Designing a minibinder for a SWIM-type domain-containing protein

The target is a SWIM-type domain-containing protein from Myida, and the sequence used here may be just one domain of it. Its binding site combines helices, loops and strand residues, presenting aromatic and aliphatic side chains alongside polar ones.

Target sequence: MIVIRTSNICQELMPEFQMPATSFYKDVNTNMKMAPVDREKANVYMEWYGVEFDQLVTSLYGDKFLLYLRTFSSDNLCYVKSSCRAEMKKKMYYVVDISFTKHGFVHEAQCECGAGEGPFVHCKHVRTVLYACVKFVQSGEVKVGSSCTEKLQSFH

The starting binder has 63 residues and three helices: MSDTDEEKYRRIERLFHQLYVELIENGEDRLVKQLKDIKKSDRPPDEFREVIKEIVEEWKESR

Modelled complex:
């Protein structure tokens, strides 16, 4: 609703990213609960922050760094939650939250990796989850990993 | 660079992005272009806040 967001801007209020309870989220399934995000709409967010779906992001996605992809649609927004493995730290995962408008544009995003108030709203983890959302809407499938602990132990 | 100034910039940039998406969804192509040009400018955070208020007021009058 324009009035609510315009009021926040005019009053210089920025509420914290408000997430639904984790229990409301369900693993994604084809075409029922995901905002209609596509590459062009995701690029609106990416270009705003001067970032892109680069080789690193596509490699993290293809290597199944995401543990899960879950969604919940409210009356106003579609929420997505995921957990992305840290690239250099064993057994470290960062929770990523993205909200979309009903038309598939990114409304807000955040990631646990942003210690302090760094640029955690467009980090590689957020971009990887956003890329996964685009791929899921496009194909109905998402690459998520099994337990990284089991893979690391067997590799050793 | 001050940590407080970085926090102000990040808050303003998030608000700016939310306005940008709203203008896009409402087909306000002229204001979308205006906001993109402002985003590319090298303005202090306080000036961004005033520009945002001006764009919001212009949008309300154009509706």
């Amino acid at each position: 609703m324009i009035v609510i967001r315009t009021s926040n801007i005019c009053q210089e209020l920025m509420p914290e990213f408000q997430m639904p309870a984790t229990s409301f989220y369900k693993d994604v399934n084809t075409n029922m609960k995901m905002a209609p995000v596509d590459r062009e709409k995701a690029n609106v967010y990416m270009e705003w922050y001067g970032v892109e779906f680069d080789q690193l992001v596509t490699s993290l996605y293809g290597d199944k760094f995401l543990l899960y992809l879950r969604t919940f649609s409210s009356d106003n927004l579609c929420y997505v939650k995921s957990s992305c493995r840290a690239e250099m730290k064993k057994k470290m995962y960062y929770v990523v939250d993205i909200s979309f408008t009903k038309h598939g544009f990114v409304h807000e995003a955040q990631c646990e990796c942003g210690a302090g108030e760094g640029p955690f709203v467009h980090c590689k983890h957020v971009r990887t989850v956003l890329y996964a959302c685009v791929k899921f809407v496009q194909s109905g499938e998402v690459k998520v990993g099994s337990s990284c602990t089991e893979k690391l132990q067997s590799f050793h | 660079m001050s940590d407080t100034d970085e926090e102000k910039y990040r808050r303003i940039e998030r608000l700016f992005h939310q306005l940008y998406v709203e203008l896009i969804e409402n087909g306000e192509d002229r204001l979308v272009k205006q906001l993109k040009d402002i985003k590319k400018s090298d303005r202090p955070p306080d000036e961004f806040r005033e520009v945002i208020k001006e764009i919001v007021e212009e949008w309300k009058e154009s509706r």

All structures and outcomes here are predictions from models, and none has been checked by experiment. Each design adds mutations to the parent sequence, meaning the best binder found up to that point, and is compared with it. Mutations are always in the binder.

1. Introducing arginine 10 to tyrosine and histidine 17 to tryptophan, both in helix 1, is predicted to lower binding. Arg10 hydrogen-bonds to the backbone of target Glu117, whereas Tyr10 only lies against that residue and its neighbors. Trp17 keeps the histidine's contacts with target Tyr45 and Trp48, adds Val44 and Phe120, and hydrogen-bonds to the Val106 backbone. Binder Leu15, however, loses target Asn8 and Met14, so the larger rings may gain contacts at the expense of the fit elsewhere.

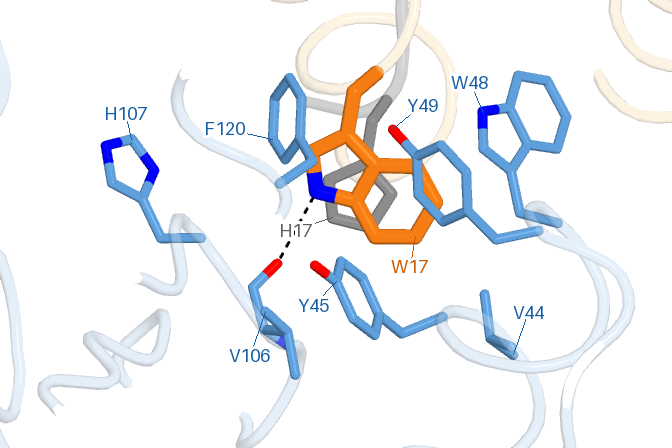
Histidine 17 to tryptophan near target Val44, Tyr45, Trp48 and Phe120, with the old side chain gray, the new one orange and target residues blue. These views use one predicted model apiece and draw its polar contacts as dashes; the text goes by what most predictions agree on, which may be fewer bonds.

2. In the variant with glutamate 13 to aspartate and tyrosine 20 to leucine, predicted recognition of the target improves over the parent sequence. In helix 1, position 13 trades contact with target Tyr49 for a backbone hydrogen bond with Trp48. Leu20 gives up the tyrosine's contact with target Val44 but stays against Trp48. Shorter side chains may let the helix settle better beside this tryptophan, though neither mutation is tested alone. Both are carried forward.

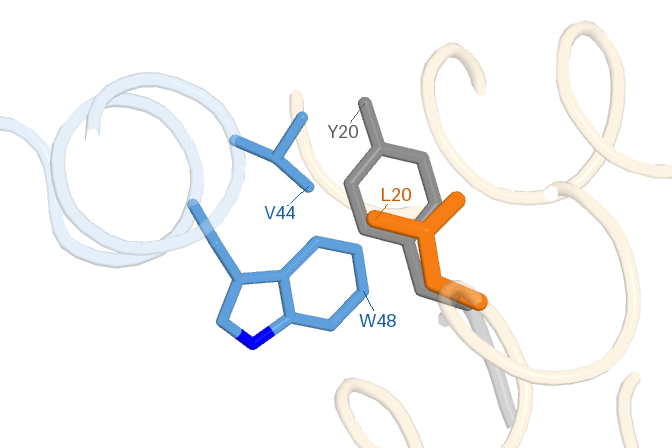
Tyrosine 20 to leucine beside target Val44 and Trp48.

3. For arginine 14 to asparagine with lysine 39 to methionine, predicted binding is much lower. In the parent sequence, Arg14 of helix 1 rests on target Met14 and forms a salt bridge with Glu108, while Lys39 of helix 2 lies against target Trp48. Both mutations remove a positive charge, and asparagine cannot form that salt bridge. The variant has no reliably modelled placement, so its contacts are unknown.

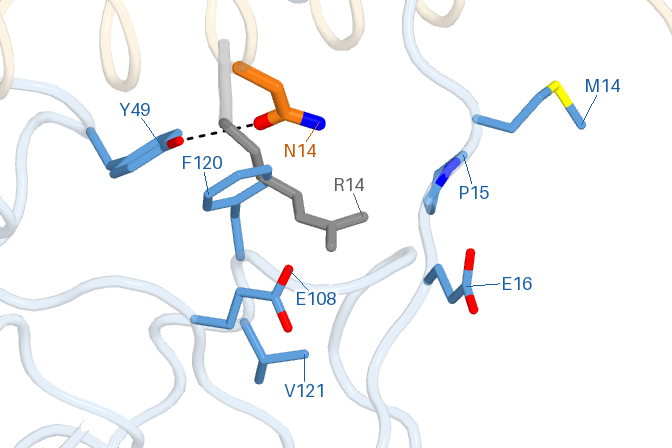
Arginine 14 to asparagine near target Met14, Tyr49 and Glu108.

4. Introducing lysine 39 to methionine with arginine 49 to threonine is expected to lower binding sharply. Again the complex cannot be modelled with confidence. Arg49, in helix 3, has no stable target contact in this parent, so suspicion falls on the mutation shared with design 3. Lysine can offer an aromatic ring such as target Trp48 both a hydrocarbon stem and a positive charge, while methionine is uncharged. That explanation remains an inference.

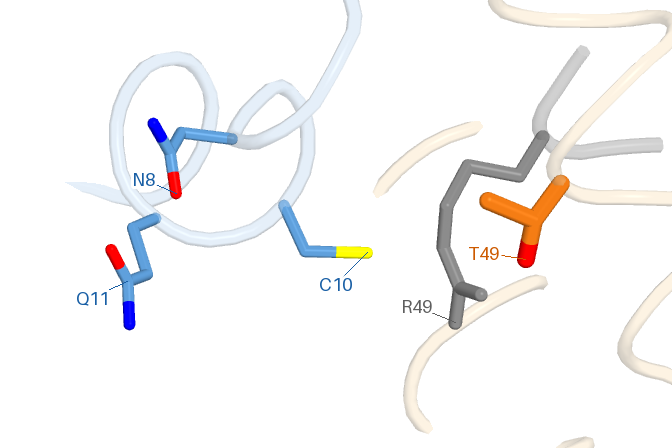
Arginine 49 to threonine near target Asn8, Cys10 and Gln11.

5. In the variant with arginine 14 to tyrosine and glutamine 34 to phenylalanine, predicted recognition is poorer than in the parent sequence. Tyr14 reaches target Pro15, Pro119 and Phe120, but leaves Met14 and replaces the salt bridge to Glu108 with a hydrogen bond. Position 34, in helix 2, has no lasting target contact in either form. Together with design 3, this suggests that position 14 benefits from a long, positive side chain.

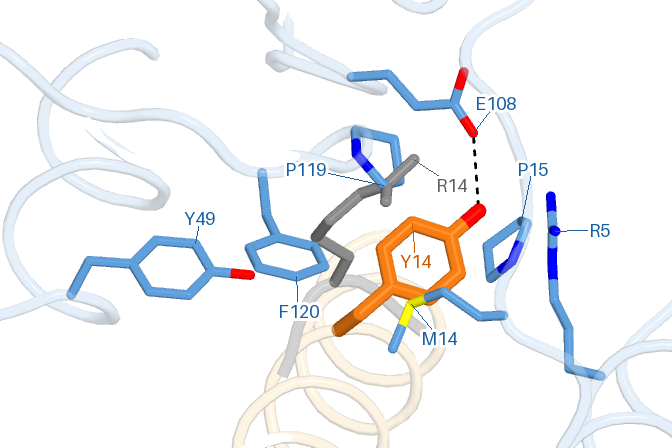
Arginine 14 to tyrosine among target Met14, Pro15, Glu108 and Phe120.

6. For valine 21 to leucine with glutamate 25 to leucine, both in helix 1, computed binding is far lower. Leu21 touches target Phe105 as valine does. Leu25 retains target His103 and Phe105 but loses the glutamate's hydrogen bond to Thr101. Farther along the helix, binder His17 shifts from target Tyr45 toward His107 and Phe120. Extra bulk at 21 or lost polarity at 25 could be disturbing the fit.

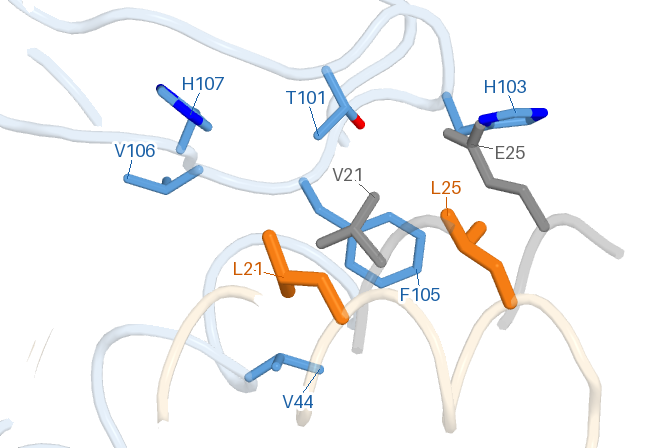
Valine 21 to leucine and glutamate 25 to leucine beside target Thr101, His103 and Phe105.

7. Introducing valine 21 to methionine and glutamate 54 to tyrosine is predicted to lower binding greatly. No dependable binding arrangement emerges. Glu54, in helix 3, has no persistent contact with the target, which makes position 21 the likelier cause. A long, flexible methionine may fit poorly where compact valine meets target Phe105.

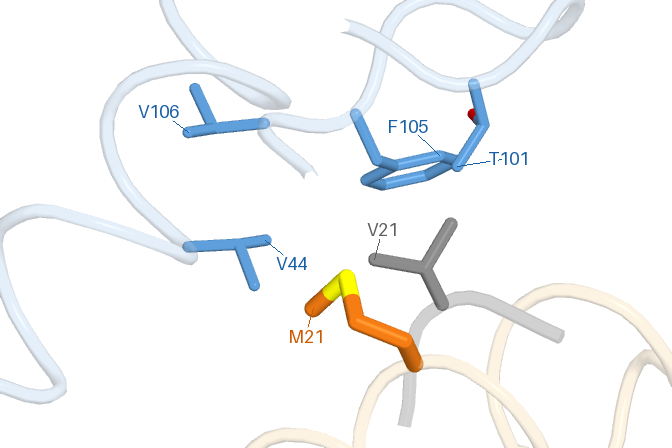
Valine 21 to methionine near target Val44, Phe105 and Val106.

8. In the variant with glutamate 25 to valine and glutamate 50 to leucine, modelled recognition is poorer than in the parent sequence. Val25 keeps target His103 and Phe105 but cannot hydrogen-bond to Thr101. The binder shifts on the target, and its Arg11 loses target Met14. Position 50, in helix 3, engages the target in neither form. As in design 6, a purely hydrophobic residue at 25 may suit this partly polar loop poorly.

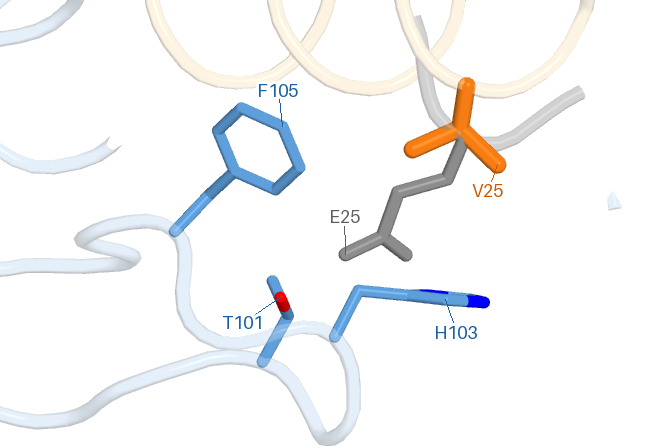
Glutamate 25 to valine beside target Thr101, His103 and Phe105.

9. For glutamate 50 to aspartate with glutamate 54 to arginine, predicted binding is steady. Neither helix 3 position holds a contact with the target before or after, which probably explains why even a charge reversal is tolerated. The parent sequence stays as it is.

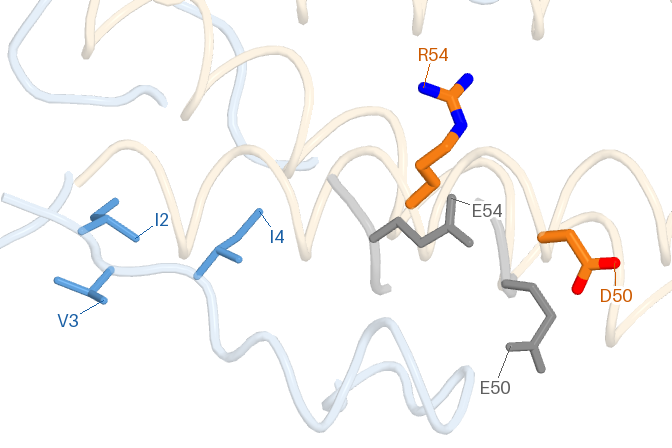
Glutamate 50 to aspartate and glutamate 54 to arginine, shown with target Ile2, Val3 and Ile4.

10. Introducing arginine 11 to lysine and valine 21 to threonine is expected to lower binding substantially. The parent's Arg11 touches target Met14 and its Val21 touches target Phe105, but the variant's position is too uncertain to assign contacts. Threonine is about the size of valine, yet brings a hydroxyl to a nonpolar contact. With leucine and methionine also faring badly, position 21 seems to need both small size and hydrophobicity, although each substitution comes with a second mutation.

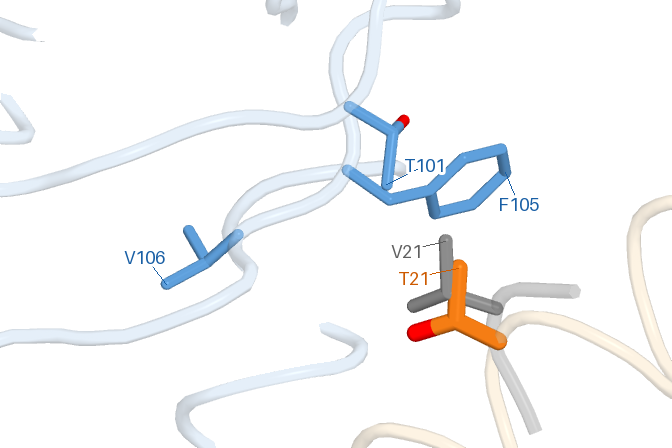
Valine 21 to threonine near target Thr101, Phe105 and Val106.

11. In the variant with lysine 39 to arginine and glutamate 54 to phenylalanine, predicted recognition falls below that of the parent sequence. Arg39 stays against target Trp48 and adds a hydrogen bond to its backbone, while Phe54 finds no stable partner on the target. Binder Asp13 loses its own hydrogen bond with Trp48, and binder Arg14 loses target Met14. Keeping the charge at 39 is evidently no guarantee, though the phenylalanine may share responsibility.

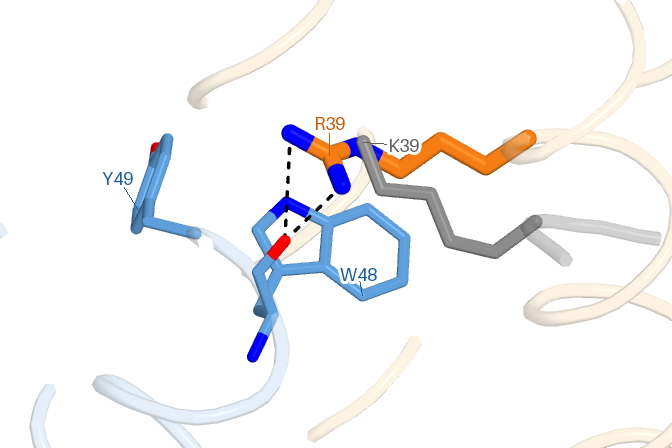
Lysine 39 to arginine beside target Trp48 and Tyr49.

12. For phenylalanine 16 to alanine with serine 41 to alanine, predicted binding is higher. Ala16, in helix 1, still touches target Trp48 despite the loss of the ring, and position 41, in helix 2, has no regular target contact either way. Binder Asp13 loses its backbone hydrogen bond with Trp48, so that bond appears dispensable. Alanine may leave the tryptophan more room, and it also favors helix formation at both positions. Both mutations join the parent sequence.

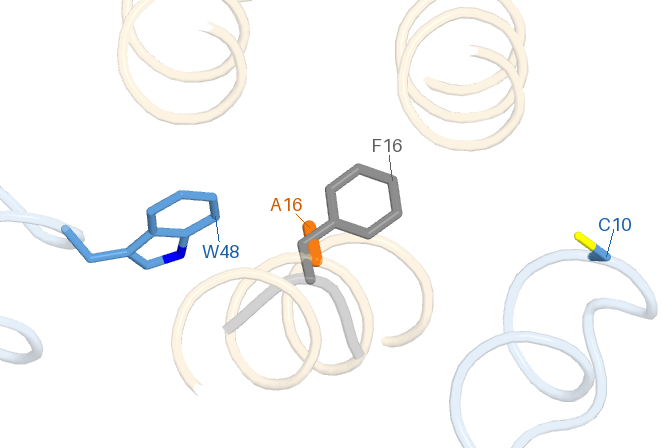
Phenylalanine 16 to alanine near target Cys10 and Trp48.

13. Introducing glutamate 25 to serine and lysine 36 to arginine is predicted to leave binding intact. Ser25 loses target Thr101 and His103 and only grazes Phe105. Position 36, in helix 2, just brushes target Glu47 in both forms. The hydrogen bond to Thr101 therefore looks nonessential, and its loss alone is unlikely to explain designs 6 and 8. These mutations are not retained.

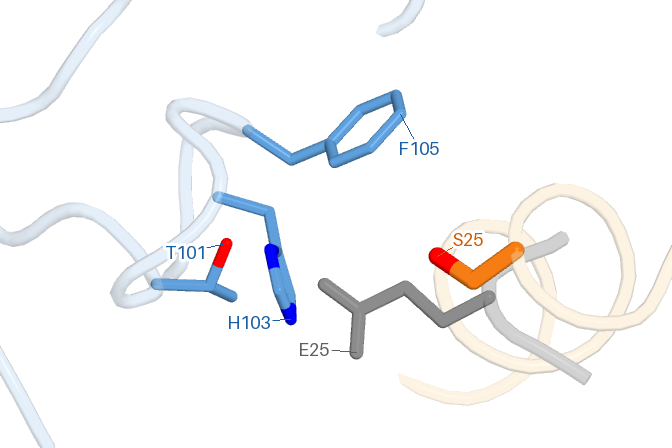
Glutamate 25 to serine beside target Thr101, His103 and Phe105.

14. In the variant with threonine 4 to glutamate and leucine 35 to valine, predicted recognition is better than in the parent sequence. Position 4, early in helix 1, forms no stable target contact. Val35, in helix 2, keeps the leucine's contact with target Trp48, and binder Phe48 now reaches that tryptophan too. Binder Leu15 gains target Glu12, and binder Val56 gains target Ile9. The smaller valine may allow a closer fit, but its effect is not isolated. Both mutations are carried forward.

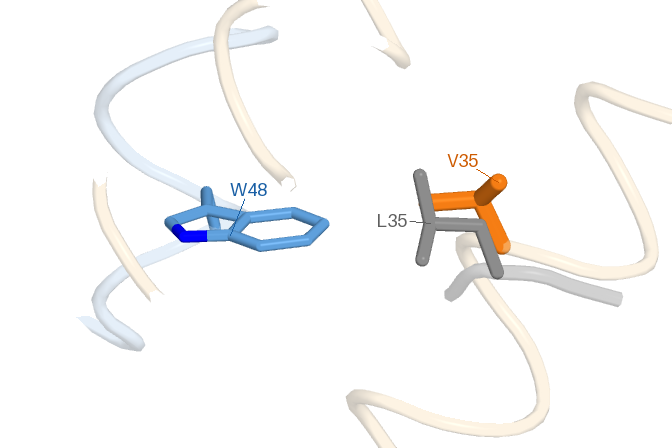
Leucine 35 to valine beside target Trp48.

15. For glutamate 6 to arginine with phenylalanine 48 to tyrosine, computed binding is essentially unchanged. Position 6, in helix 1, has no consistent target contact in either form. In helix 3, Tyr48 makes only slight contact with target Trp48, where phenylalanine rests against it. Binder Lys39 gains a hydrogen bond to the Trp48 backbone, perhaps offsetting losses at target Ile9, Glu12 and Tyr49. The parent sequence is kept.

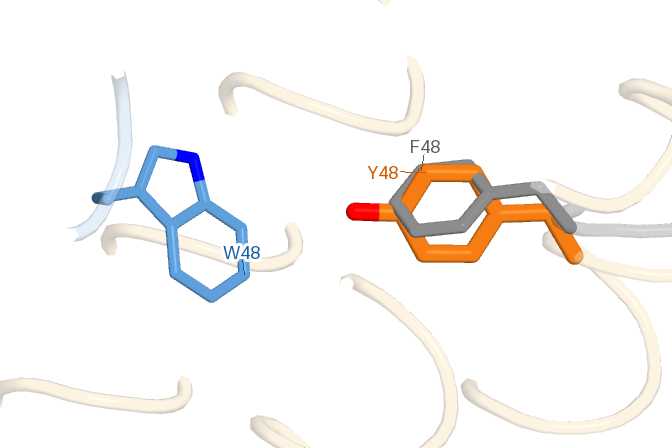
Phenylalanine 48 to tyrosine beside target Trp48.

16. Introducing alanine 16 to threonine and glutamate 25 to threonine is expected to leave binding about the same. Thr16 still meets target Trp48, although binder Phe48 no longer does. Thr25 keeps only target His103. Since threonine resembles valine in shape, the contrast with design 8 suggests that polarity matters more than length at 25, with the caveat that the accompanying mutations and parents differ. Neither mutation is adopted.

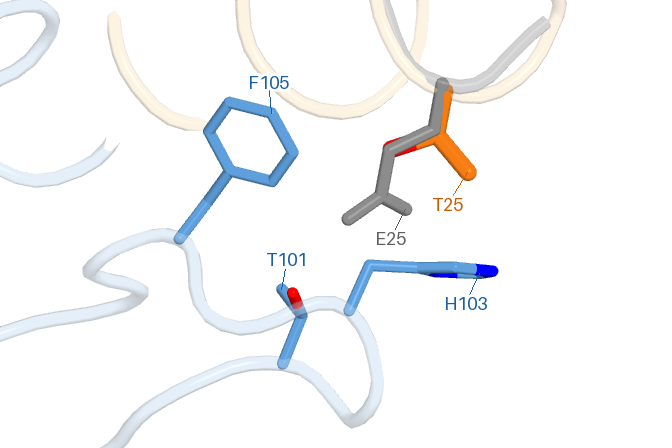
Glutamate 25 to threonine beside target Thr101, His103 and Phe105.

17. In the variant with glutamate 22 to serine and glutamate 57 to glutamine, predicted recognition matches that of the parent sequence. Position 22, in helix 1, exchanges a glancing contact with target Ile2 for packing against Ile4. Position 57, in helix 3, loses a faint contact with target Cys10, and binder Asp13 loses a hydrogen bond to target Tyr49. Both mutated positions appear peripheral, and the parent sequence stands.

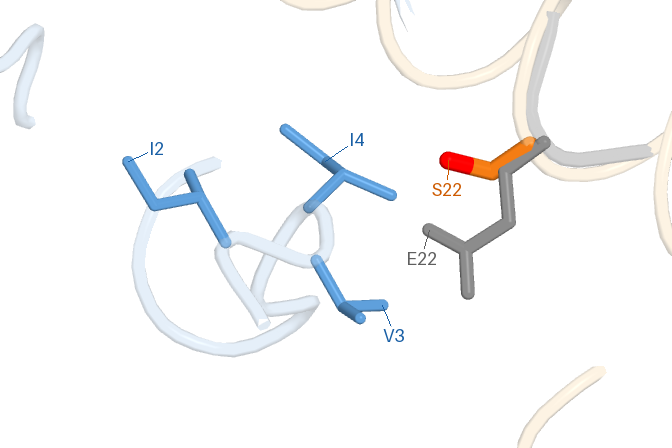
Glutamate 22 to serine near target Ile2, Val3 and Ile4.

The best binder overall is design 14, which has a confidently modelled interface and is predicted to bind far better than the starting design. It carries Glu4, Asp13, Ala16, Leu20, Val35 and Ala41.

Final sequence: MSDEDEEKYRRIDRLAHQLLVELIENGEDRLVKQVKDIKKADRPPDEFREVIKEIVEEWKESR

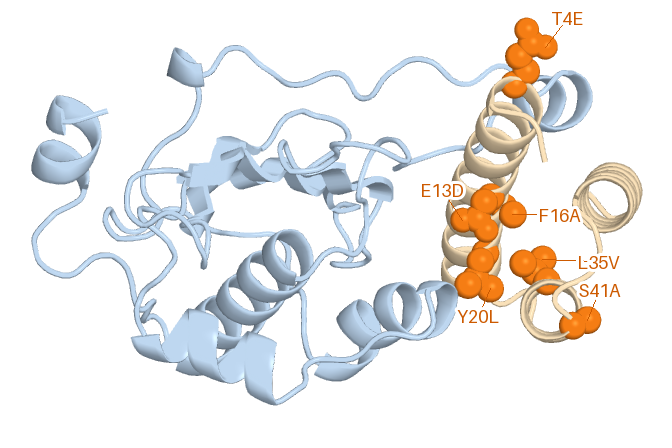
The final complex, with the target pale blue, the binder pale orange and side chains that differ from the start as orange spheres.

The predictions favor a binder that surrounds target Trp48 with modest side chains. Binder Asp13, Ala16, Leu20 and Val35 do this together with His17, Lys39 and Phe48, and every improvement includes shortening a residue beside that tryptophan. Helix 1 carries most of the interface, with hydrophobic Leu15 and Leu19 on target Ile9, Ile24 on target Val44 and Phe105, and Gln18 hydrogen-bonded to target Glu108. In helix 3, Arg49 forms a salt bridge with target Glu12 and Val56 packs against target Ile9.

Although mutations always come in pairs, the predictions also favor arginine at 14 for target Glu108, compact and nonpolar valine at 21 for target Phe105, lysine at 39, and a polar residue, short or long, at 25. They argue against replacing Arg14, Val21 or Lys39, placing a purely hydrophobic residue at 25, or adding large aromatic rings to helix 1 simply to gain contacts.